# Notebook: a nanobody against a TRASH domain-containing protein

The target is a TRASH domain-containing protein from *Sulfodiicoccus acidiphilus*, possibly a single domain of it. TRASH domains are cysteine-rich and are generally thought to bind metal. The binder is a nanobody of 113 residues. Every complex here is a computed model, and every binding outcome is a prediction made from such models; nothing has been measured.

Target sequence: MVEGSGCALCGASWGNVWRDVEGTRLFFCCEVCAVGFTNFVERAKRDAGWSKVDRVRIVGDFRGRKGSVESGGERRVYFFTLNSDGSLRTFLRTE

Starting design: QVQLQESGGGLVQPGGSLRLSCAASGTLYTYSGLGWYRQAPGKERELVASIYGRLFENYAESVEGRFTISRDNVKNTLYLQMNSLKPEDTAMYYCRDGHSGSWGQGTQVTVSS

Predicted structure:
């Protein structure tokens, strides 16, 4: 049985959505996760004034996620949640 | 095509550390994701951590701040650094290459006093 390594946002092993994000091809279980992940990264870039992100780490689930992003040696951490369509519901810098 | 071999498991006391290694006989694909999974007796296999390229990492909430996934493309090896181990971390740990769907044979981690 062939399965993906897990959806980049939620970790689910099922699905068939692939998207390029920040130059890396990522697997997502569904469009909502793909859109949500992309929305988070783009919002973090806008908030930080960055043109790119070098690293992303995500922990948590739909109740709330901590997303750590890095660019050029700078690091920020955000708490975020998503609406059911993948748009950002909550977005707050916590570090 | 890709064969994976885990190592580094063992018996450790609570609060201890282990570093798991996953050696691959082929090229690990950077874009398709690499992952560590674990399975405790009577439970379903669960994702512990995954890494996509050098840019994206994801962790199970239960291991946040304690485990770190990494890879060395020169050595063709995936790592899982496990710190502050707890009895609930006891499981067989498997590495997986998401592109090929290959699994390793597993390495046992047992955390007990």
């Amino acid at each position: 049985m062939v399965e993906g390594s897990g959806c980049a946002l939620c970790g689910a092993s099922w699905g068939n959505v692939w998207r390029d994000v920040e130059g890396t091809r990522l697997f997502f279980c569904c469009e909502v996760c793909a859109v949500g992940f992309t929305n988070f990264v783009e919002r973090a870039k806008r908030d930080a004034g960055w043109s790119k992100v070098d690293r992303v780490r995500i922990v948590g689930d739909f109740r709330g996620r901590k997303g750590s992003v890095e660019s050029g040696g700078e690091r920020r951490v955000y708490f975020f949640t998503l609406n059911s369509d993948g748009s950002l519901r909550t977005f707050l810098r916590t570090e | 095509q890709v064969q994976l071999q885990e190592s580094g498991g063992g018996l450790v006391q609570p609060g201890g550390s282990l570093r798991l290694s996953c050696a691959a006989s082929g090229t690990l694909y950077t874009y398709s994701g690499l992952g560590w999974y674990r399975q405790a007796p009577g439970k379903e296999r669960e994702l512990v951590a995954s890494i996509y390229g050098r840019l994206f990492e994801n962790y199970a909430e239960s291991v946040e701040g304690r485990f770190t996934i990494s890879r060395d493309n020169v050595k063709n090896t995936l790592y899982l650094q496990m710190n502050s181990l707890k009895p609930e971390d006891t499981a067989m740990y498997y590495c997986r290459d998401g592109h090929s769907g290959s699994w390793g044979q597993g390495t046992q981690v047992t955390v007990s006093s």

Numbering runs sequentially along each chain, so the nanobody positions do not follow an antibody numbering scheme.

The starting design sits mainly on its CDR2. There L55, E57 and Y59 pair backbone to backbone with the target strand around V56 and I58. The side chain of F56 lies among the target's V21, T24, L26, F37 and V56, and E57 forms salt bridges with the target's R55 and R57. Y52 reaches A8, L26 and F27 and hydrogen-bonds to the backbone of G6, while N58 hydrogen-bonds to the backbone of A8 and L9. CDR1 adds Y31, against the target's R25, and G33, whose own backbone hydrogen-bonds to S5. CDR3 contributes R96, bonded to the backbone of G4. From the framework, Y37 bonds to the backbone of S5, L47 touches G11, and E64 pairs with K66. Each candidate below is compared with the working design of its moment.

## 1. Candidate L55Q

The substitution is in CDR2. Variant L55Q is annotated as strongly affinity-enhancing, a prediction that makes it the new working design. L55 rests against the target's D54 and pairs through its backbone with V56. Q55 keeps both contacts, and its side chain adds hydrogen bonds to T24 and to the backbone of E22 and V53. Y31 lets go of the target's R25, apparently at little cost. The likely reason is polarity: an amide can bond with these polar neighbors, and leucine cannot.

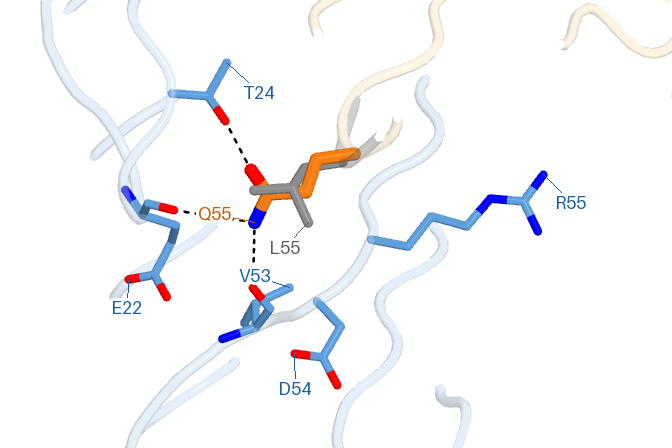
Close-up of L55Q, with the old side chain in gray, the new one in orange, and target residues E22, T24, V53, D54 and R55 in blue. Here and below, any dashes link polar atoms that lie close in one sampled model; some don't hold up in repeat predictions, and the text doesn't count them.

## 2. Candidate E57V

The substitution is in the middle of CDR2. E57V is predicted to leave the binder a far weaker binder, and the working design stands. E57 holds salt bridges to the target's R55 and R57, lies along R57, and pairs by backbone with V56 and I58. With V57 the model settles on no dependable placement, so there are no new contacts to compare. The probable cause is charge: valine has none to offer two arginines.

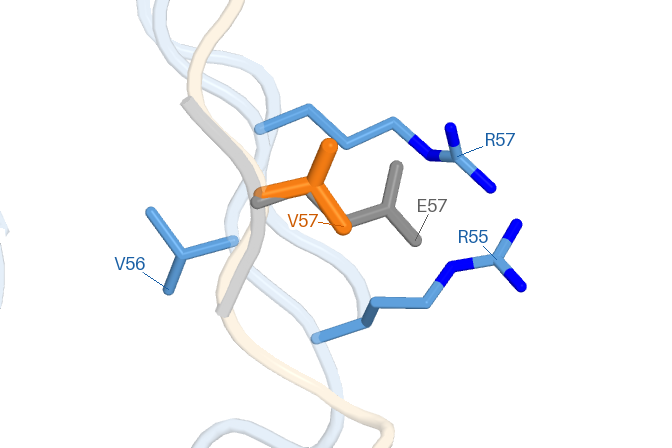
Close-up of E57V, showing target residues R55, V56 and R57.

## 3. Candidate Y52T

The substitution is at the start of CDR2. The modelled interaction made by the Y52T variant loses strength against the working design, which is kept. Y52 touches the target's A8, L26 and F27 and hydrogen-bonds to the backbone of G6. T52 retains only L26. Nearby, Q55 gives up its contact with D54 and its bond to the backbone of V53. Size seems the simplest explanation, since threonine is too small to cover what tyrosine covers in this setting.

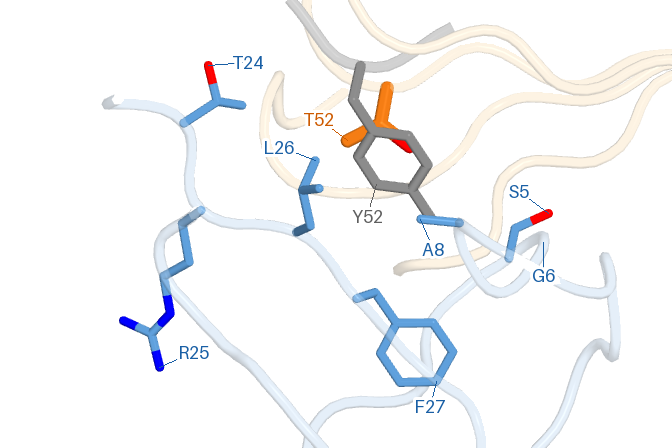
Close-up of Y52T, showing target residues S5, G6, A8, T24, R25, L26 and F27.

## 4. Candidate G33W, N58W

One substitution is in CDR1 and the other in CDR2. There is reason to expect that G33W and N58W together make binding to the target much stronger, and the pair is carried forward. G33 makes only marginal contact with S5, whereas W33 spreads over the target's G4, S5 and G6. N58 bonds to the backbone of A8 and L9; W58 keeps the bond to L9 and covers C10, G11 and I58 as well. Y52 gains a bond to the backbone of F27, while Y37 and R96 lose theirs to S5 and G4. Broad aromatic surface over these small loop residues probably helps, but the two changes arrive together and their shares cannot be separated.

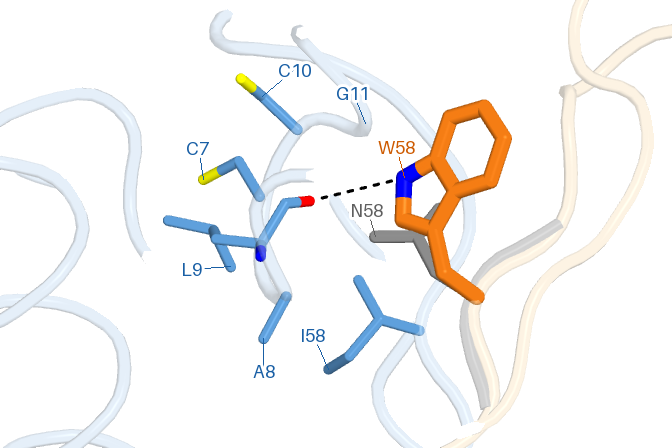
Close-up of N58W, showing target residues C7, A8, L9, C10, G11 and I58.

## 5. Candidate Y52T

This is the same CDR2 substitution as in candidate 3, now made beside W33 and W58. Should Y52T be adopted here, the target is predicted to be held more tightly, so it becomes part of the working design. Y52 again loses its contacts with A8 and F27 and its bonds to the backbone of G6 and F27, and T52 again keeps only L26. What differs is that H99 in CDR3 now reaches the target's V2. The contact list alone does not account for the gain. One possible reading is that a small residue suits this position once two large tryptophans are in place.

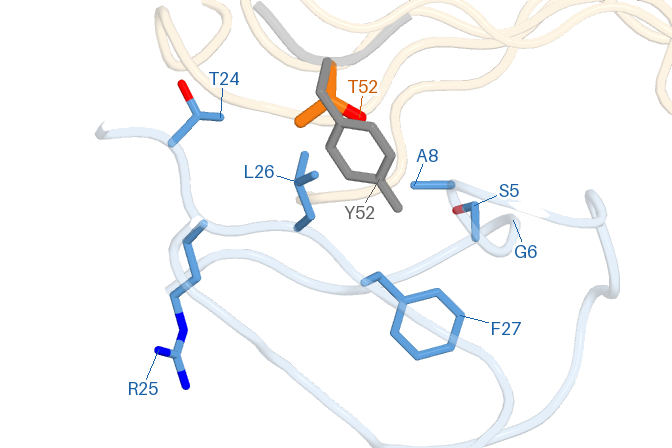
Close-up of Y52T in the design carrying W33 and W58, showing target residues S5, G6, A8, T24, R25, L26 and F27.

## 6. Candidate G98K

The substitution is in CDR3, next to H99. G98K is predicted to reduce affinity for the target severely, and the working design is unchanged. G98 only grazes the target's E3 and S5. K98 finds a new neighbor in W18, and W33 gains contact with G4. Against that, H99 loses both its bond to the backbone of M1 and its contact with V2. Replacing the smallest residue with a long, charged one probably disturbs this part of the loop.

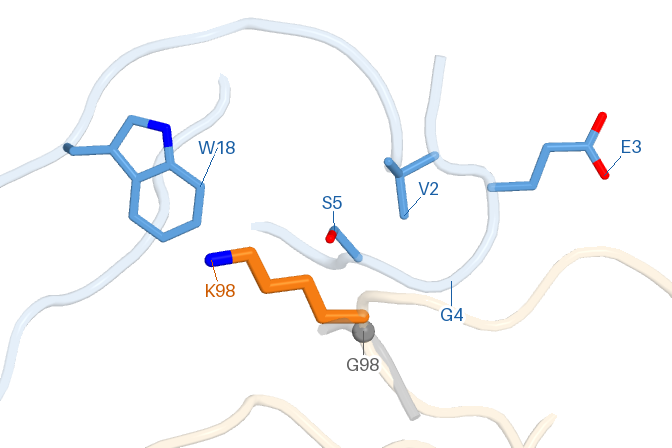
Close-up of G98K, showing target residues V2, E3, G4, S5 and W18.

## 7. Candidate Y59R

The substitution is at the far end of CDR2. Variant Y59R is annotated as affinity-lowering, again a prediction, and it is not carried forward. Y59 pairs by backbone with the target's I58 and rests its ring on V59. R59 keeps the backbone pairing but loses V59, and E57 drops its salt bridge with R55. A charged side chain is probably a poorer partner for valine than an aromatic ring is.

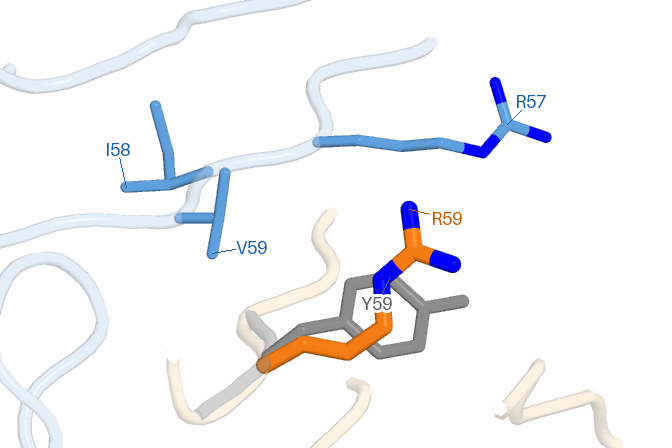
Close-up of Y59R, showing target residues R57, I58 and V59.

## 8. Candidate E57K

The substitution returns to the acidic position in CDR2. E57K is predicted to leave the binder a far weaker binder, so E57 stays. As before, E57 bridges to the target's R55 and R57 while its backbone pairs with V56 and I58. No reliable pose emerges for K57, so its contacts cannot be described. Charge again offers the plainest inference: lysine would set a positive group against two arginines.

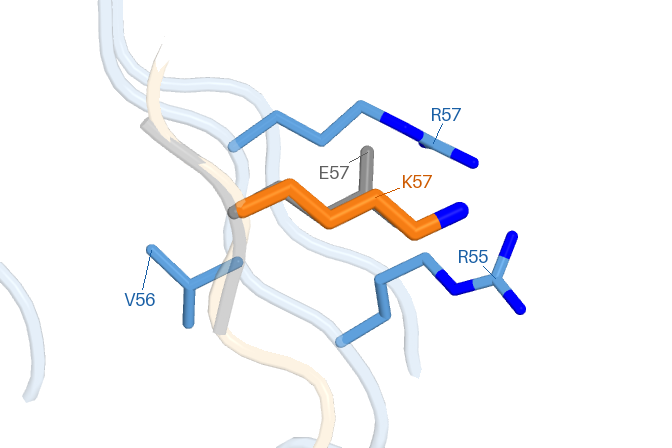
Close-up of E57K, with the variant laid onto the earlier design's pose and target residues R55, V56 and R57 shown.

## 9. Candidate F56N

The substitution is in CDR2, between Q55 and E57. The modelled interaction made by the F56N variant loses a great deal of strength against the working design, which remains in place. F56 is surrounded by the target's V21, T24, L26, F37 and V56, a largely greasy setting. The model finds no trustworthy position for N56. Polarity is the likely problem, because asparagine cannot replace an aromatic ring among such neighbors.

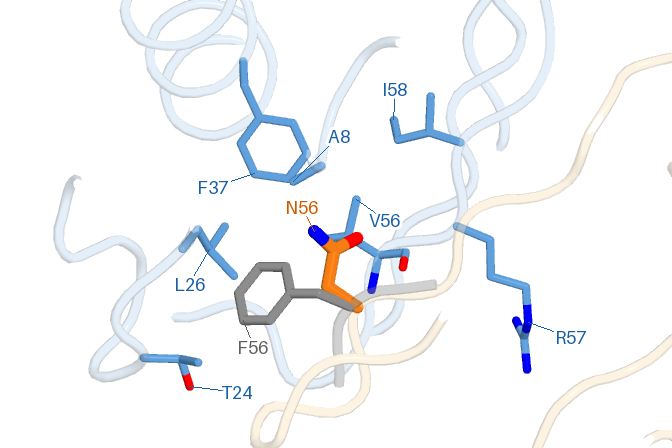
Close-up of F56N, with the variant laid onto the earlier design's pose and target residues A8, T24, L26, F37, V56, R57 and I58 shown.

## 10. Candidate Y29K

The substitution is in CDR1. There is reason to expect that Y29K makes binding to the target neither stronger nor weaker, and the working design is retained. Neither Y29 nor K29 holds a steady contact with the target. The one recorded loss is elsewhere, where H99 no longer touches V2. A side chain that does not engage the target plausibly has little influence on binding.

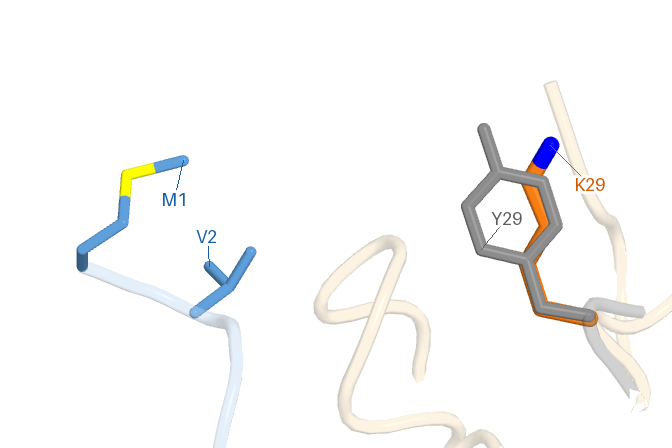
Close-up of Y29K, showing target residues M1 and V2.

## 11. Candidate Y29F, R54S

One substitution is in CDR1 and the other in CDR2. Should Y29F and R54S be adopted together, the target is predicted to be held much more weakly, and neither is kept. No steady target contact is seen at either position, before or after. The only listed change is that H99 loses its bond to the backbone of M1. That is thin evidence for so large a drop; the contacts do not explain it, nor do they show which substitution is responsible.

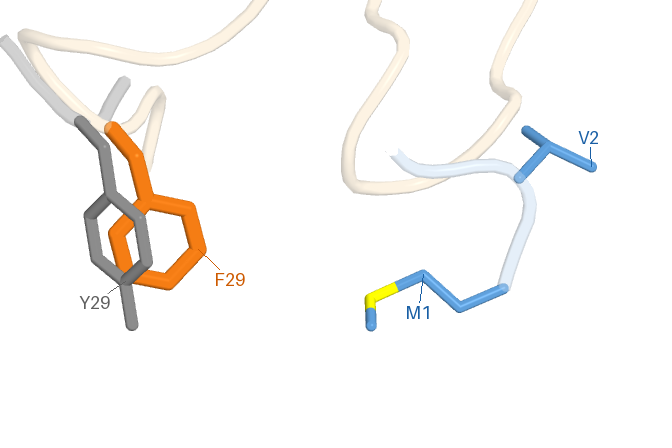
Close-up of Y29F, showing target residues M1 and V2.

## 12. Candidate Q55H, E57D

Both substitutions are in CDR2. Together, Q55H and E57D are predicted to reduce affinity for the target, and the working design holds. Q55 bonds to T24 and lies against D54; H55 loses T24 but gains a bond and contact with the target's R55. D57 keeps its backbone pairing and its salt bridge with R57, but not the one with R55. Aspartate has the right charge on a shorter side chain, which may be why one arginine is lost. The share of each change remains unknown.

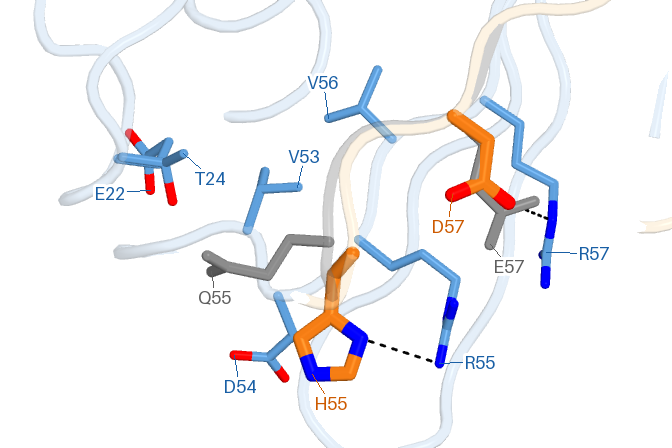
Close-up of E57D and Q55H, showing target residues E22, T24, V53, D54, R55, V56 and R57.

## 13. Candidate F56L, Y59D

Both substitutions are in CDR2. The variant with F56L and Y59D is annotated as strongly affinity-lowering, as a prediction, and the working design is untouched. F56 fills the space between V21, T24, L26, F37 and V56, while Y59 covers V59 and pairs by backbone with I58. Neither new residue can be placed with confidence. Leucine is greasy but lacks the ring, and aspartate brings charge toward a valine. Either change could be at fault, and this candidate cannot say which.

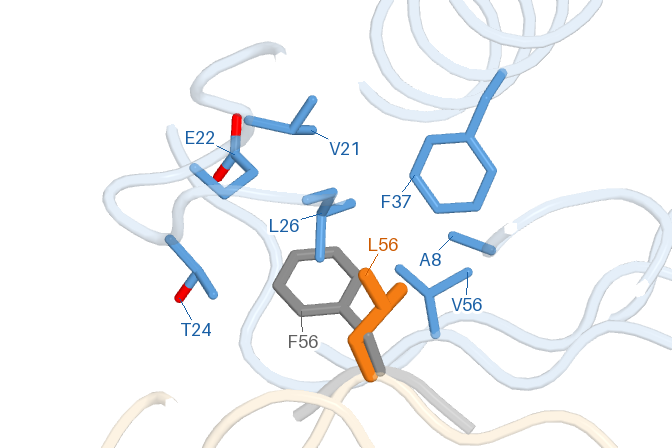
Close-up of F56L, with the variant laid onto the earlier design's pose and target residues A8, V21, E22, T24, L26, F37 and V56 shown.

## 14. Candidate Y29Q

The substitution is again in CDR1. Y29Q is predicted to leave the binder an equally good binder, so nothing is carried forward. Position 29 has no steady contact with either residue. H99 loses both its bond to the backbone of M1 and its touch on V2, yet the predicted strength holds. Those CDR3 contacts therefore seem to matter little by themselves.

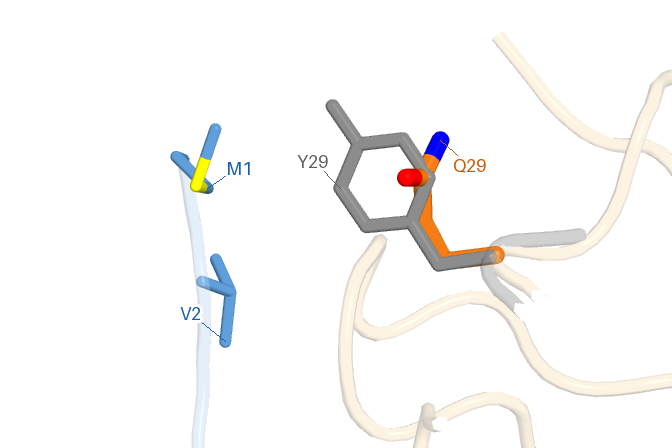
Close-up of Y29Q, showing target residues M1 and V2.

## 15. Candidate T52N, R96W

One substitution is in CDR2 and the other in CDR3. The modelled interaction made by the T52N and R96W variant loses much of its strength against the working design, which stays. T52 rests on the target's L26, and R96 merely brushes S5. With N52 and W96 no dependable arrangement appears. Asparagine is more polar than threonine and tryptophan far bulkier than arginine, but the contacts do not reveal which change does the harm.

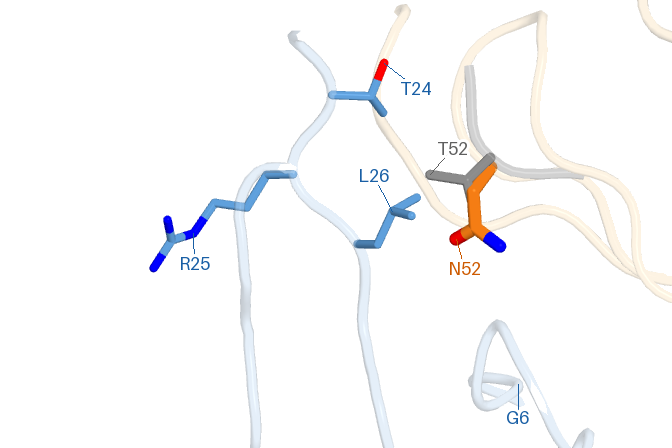
Close-up of T52N, showing target residues G6, T24, R25 and L26.

## 16. Candidate Y29D, Q55L

One substitution is in CDR1, and the other restores the original leucine in CDR2. There is reason to expect that Y29D and Q55L together make binding to the target weaker, and both are set aside. D29, like Y29, has no steady contact. L55 keeps D54 and the backbone pairing with V56 but loses the hydrogen bond to T24. H99 also loses M1 and V2, as it does in candidate 14 without a predicted penalty. The lost polar contact at 55 is a plausible cause, though D29 may contribute.

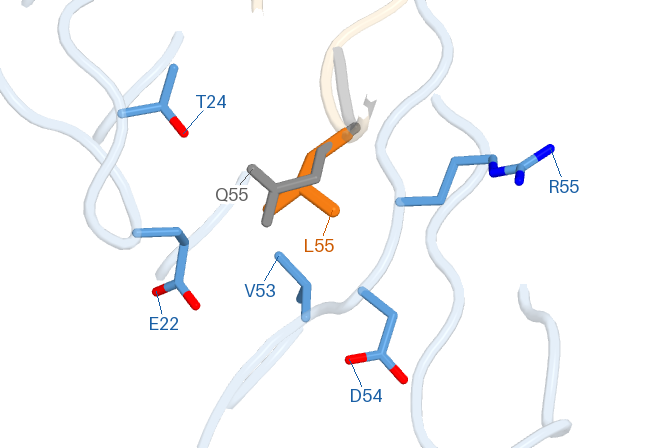
Close-up of Q55L, showing target residues E22, T24, V53, D54 and R55.

## 17. Candidate Y29R

The substitution is at the same CDR1 position. Should Y29R be adopted, the target is predicted to be held equally tightly, and the working design is left as it is. R29 makes no steady contact, just as Y29 makes none. H99 again loses M1 and V2 with no predicted effect. A residue that stays clear of the target can probably vary in charge here without much consequence.

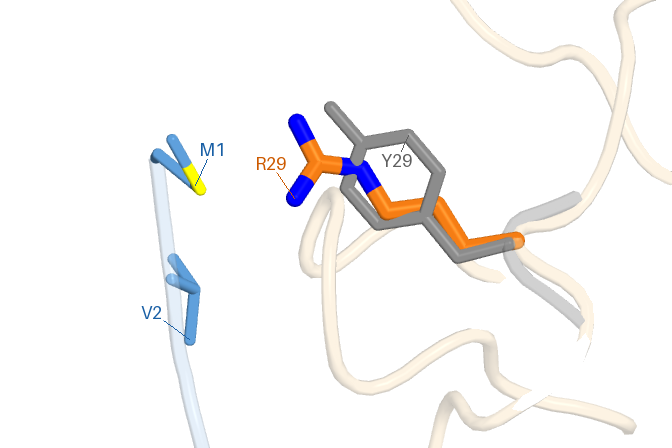
Close-up of Y29R, showing target residues M1 and V2.

## The final design

The best design is the one reached at candidate 5. It differs from the start by G33W, Y52T, L55Q and N58W, and is predicted to bind far more strongly than the starting design.

Final design: QVQLQESGGGLVQPGGSLRLSCAASGTLYTYSWLGWYRQAPGKERELVASITGRQFEWYAESVEGRFTISRDNVKNTLYLQMNSLKPEDTAMYYCRDGHSGSWGQGTQVTVSS

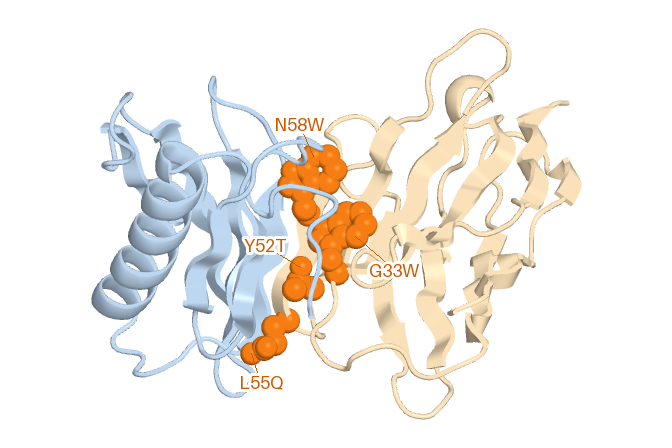
The whole final complex, with the target in pale blue, the binder in pale orange, and the side chains that differ from the start as orange spheres.

## What this target wants from a binder

The predictions place most of the interface on CDR2. Position 57 is the clearest case: they favor glutamate, facing the target's R55 and R57. Valine and lysine both fare far worse, and aspartate, tried only alongside Q55H, comes with a weaker prediction.

At 56 they favor a large aromatic side chain among V21, T24, L26, F37 and V56. Asparagine is strongly disfavored, while leucine is tested only beside Y59D and remains uncertain. At 59 an aromatic residue over V59 looks better than arginine; aspartate appears only in a failing pair.

At 55 a polar side chain that can bond to T24 is favored. Glutamine improves on leucine when tested alone, and the return to leucine, paired with Y29D, is predicted to be weaker.

Tryptophans at 33 and 58 suit the loop residues from G4 to G11, but they are supported only as a pair. Position 52 depends on its surroundings: tyrosine is preferred without those tryptophans and threonine with them. That makes a rejected substitution worth trying again once its neighbors change.

In CDR3, the predictions advise against a lysine at 98. Position 29 tolerates lysine, glutamine and arginine, so it offers little to gain. The framework's E61 sits near the target's D61, a pairing of like charges that no candidate here tests.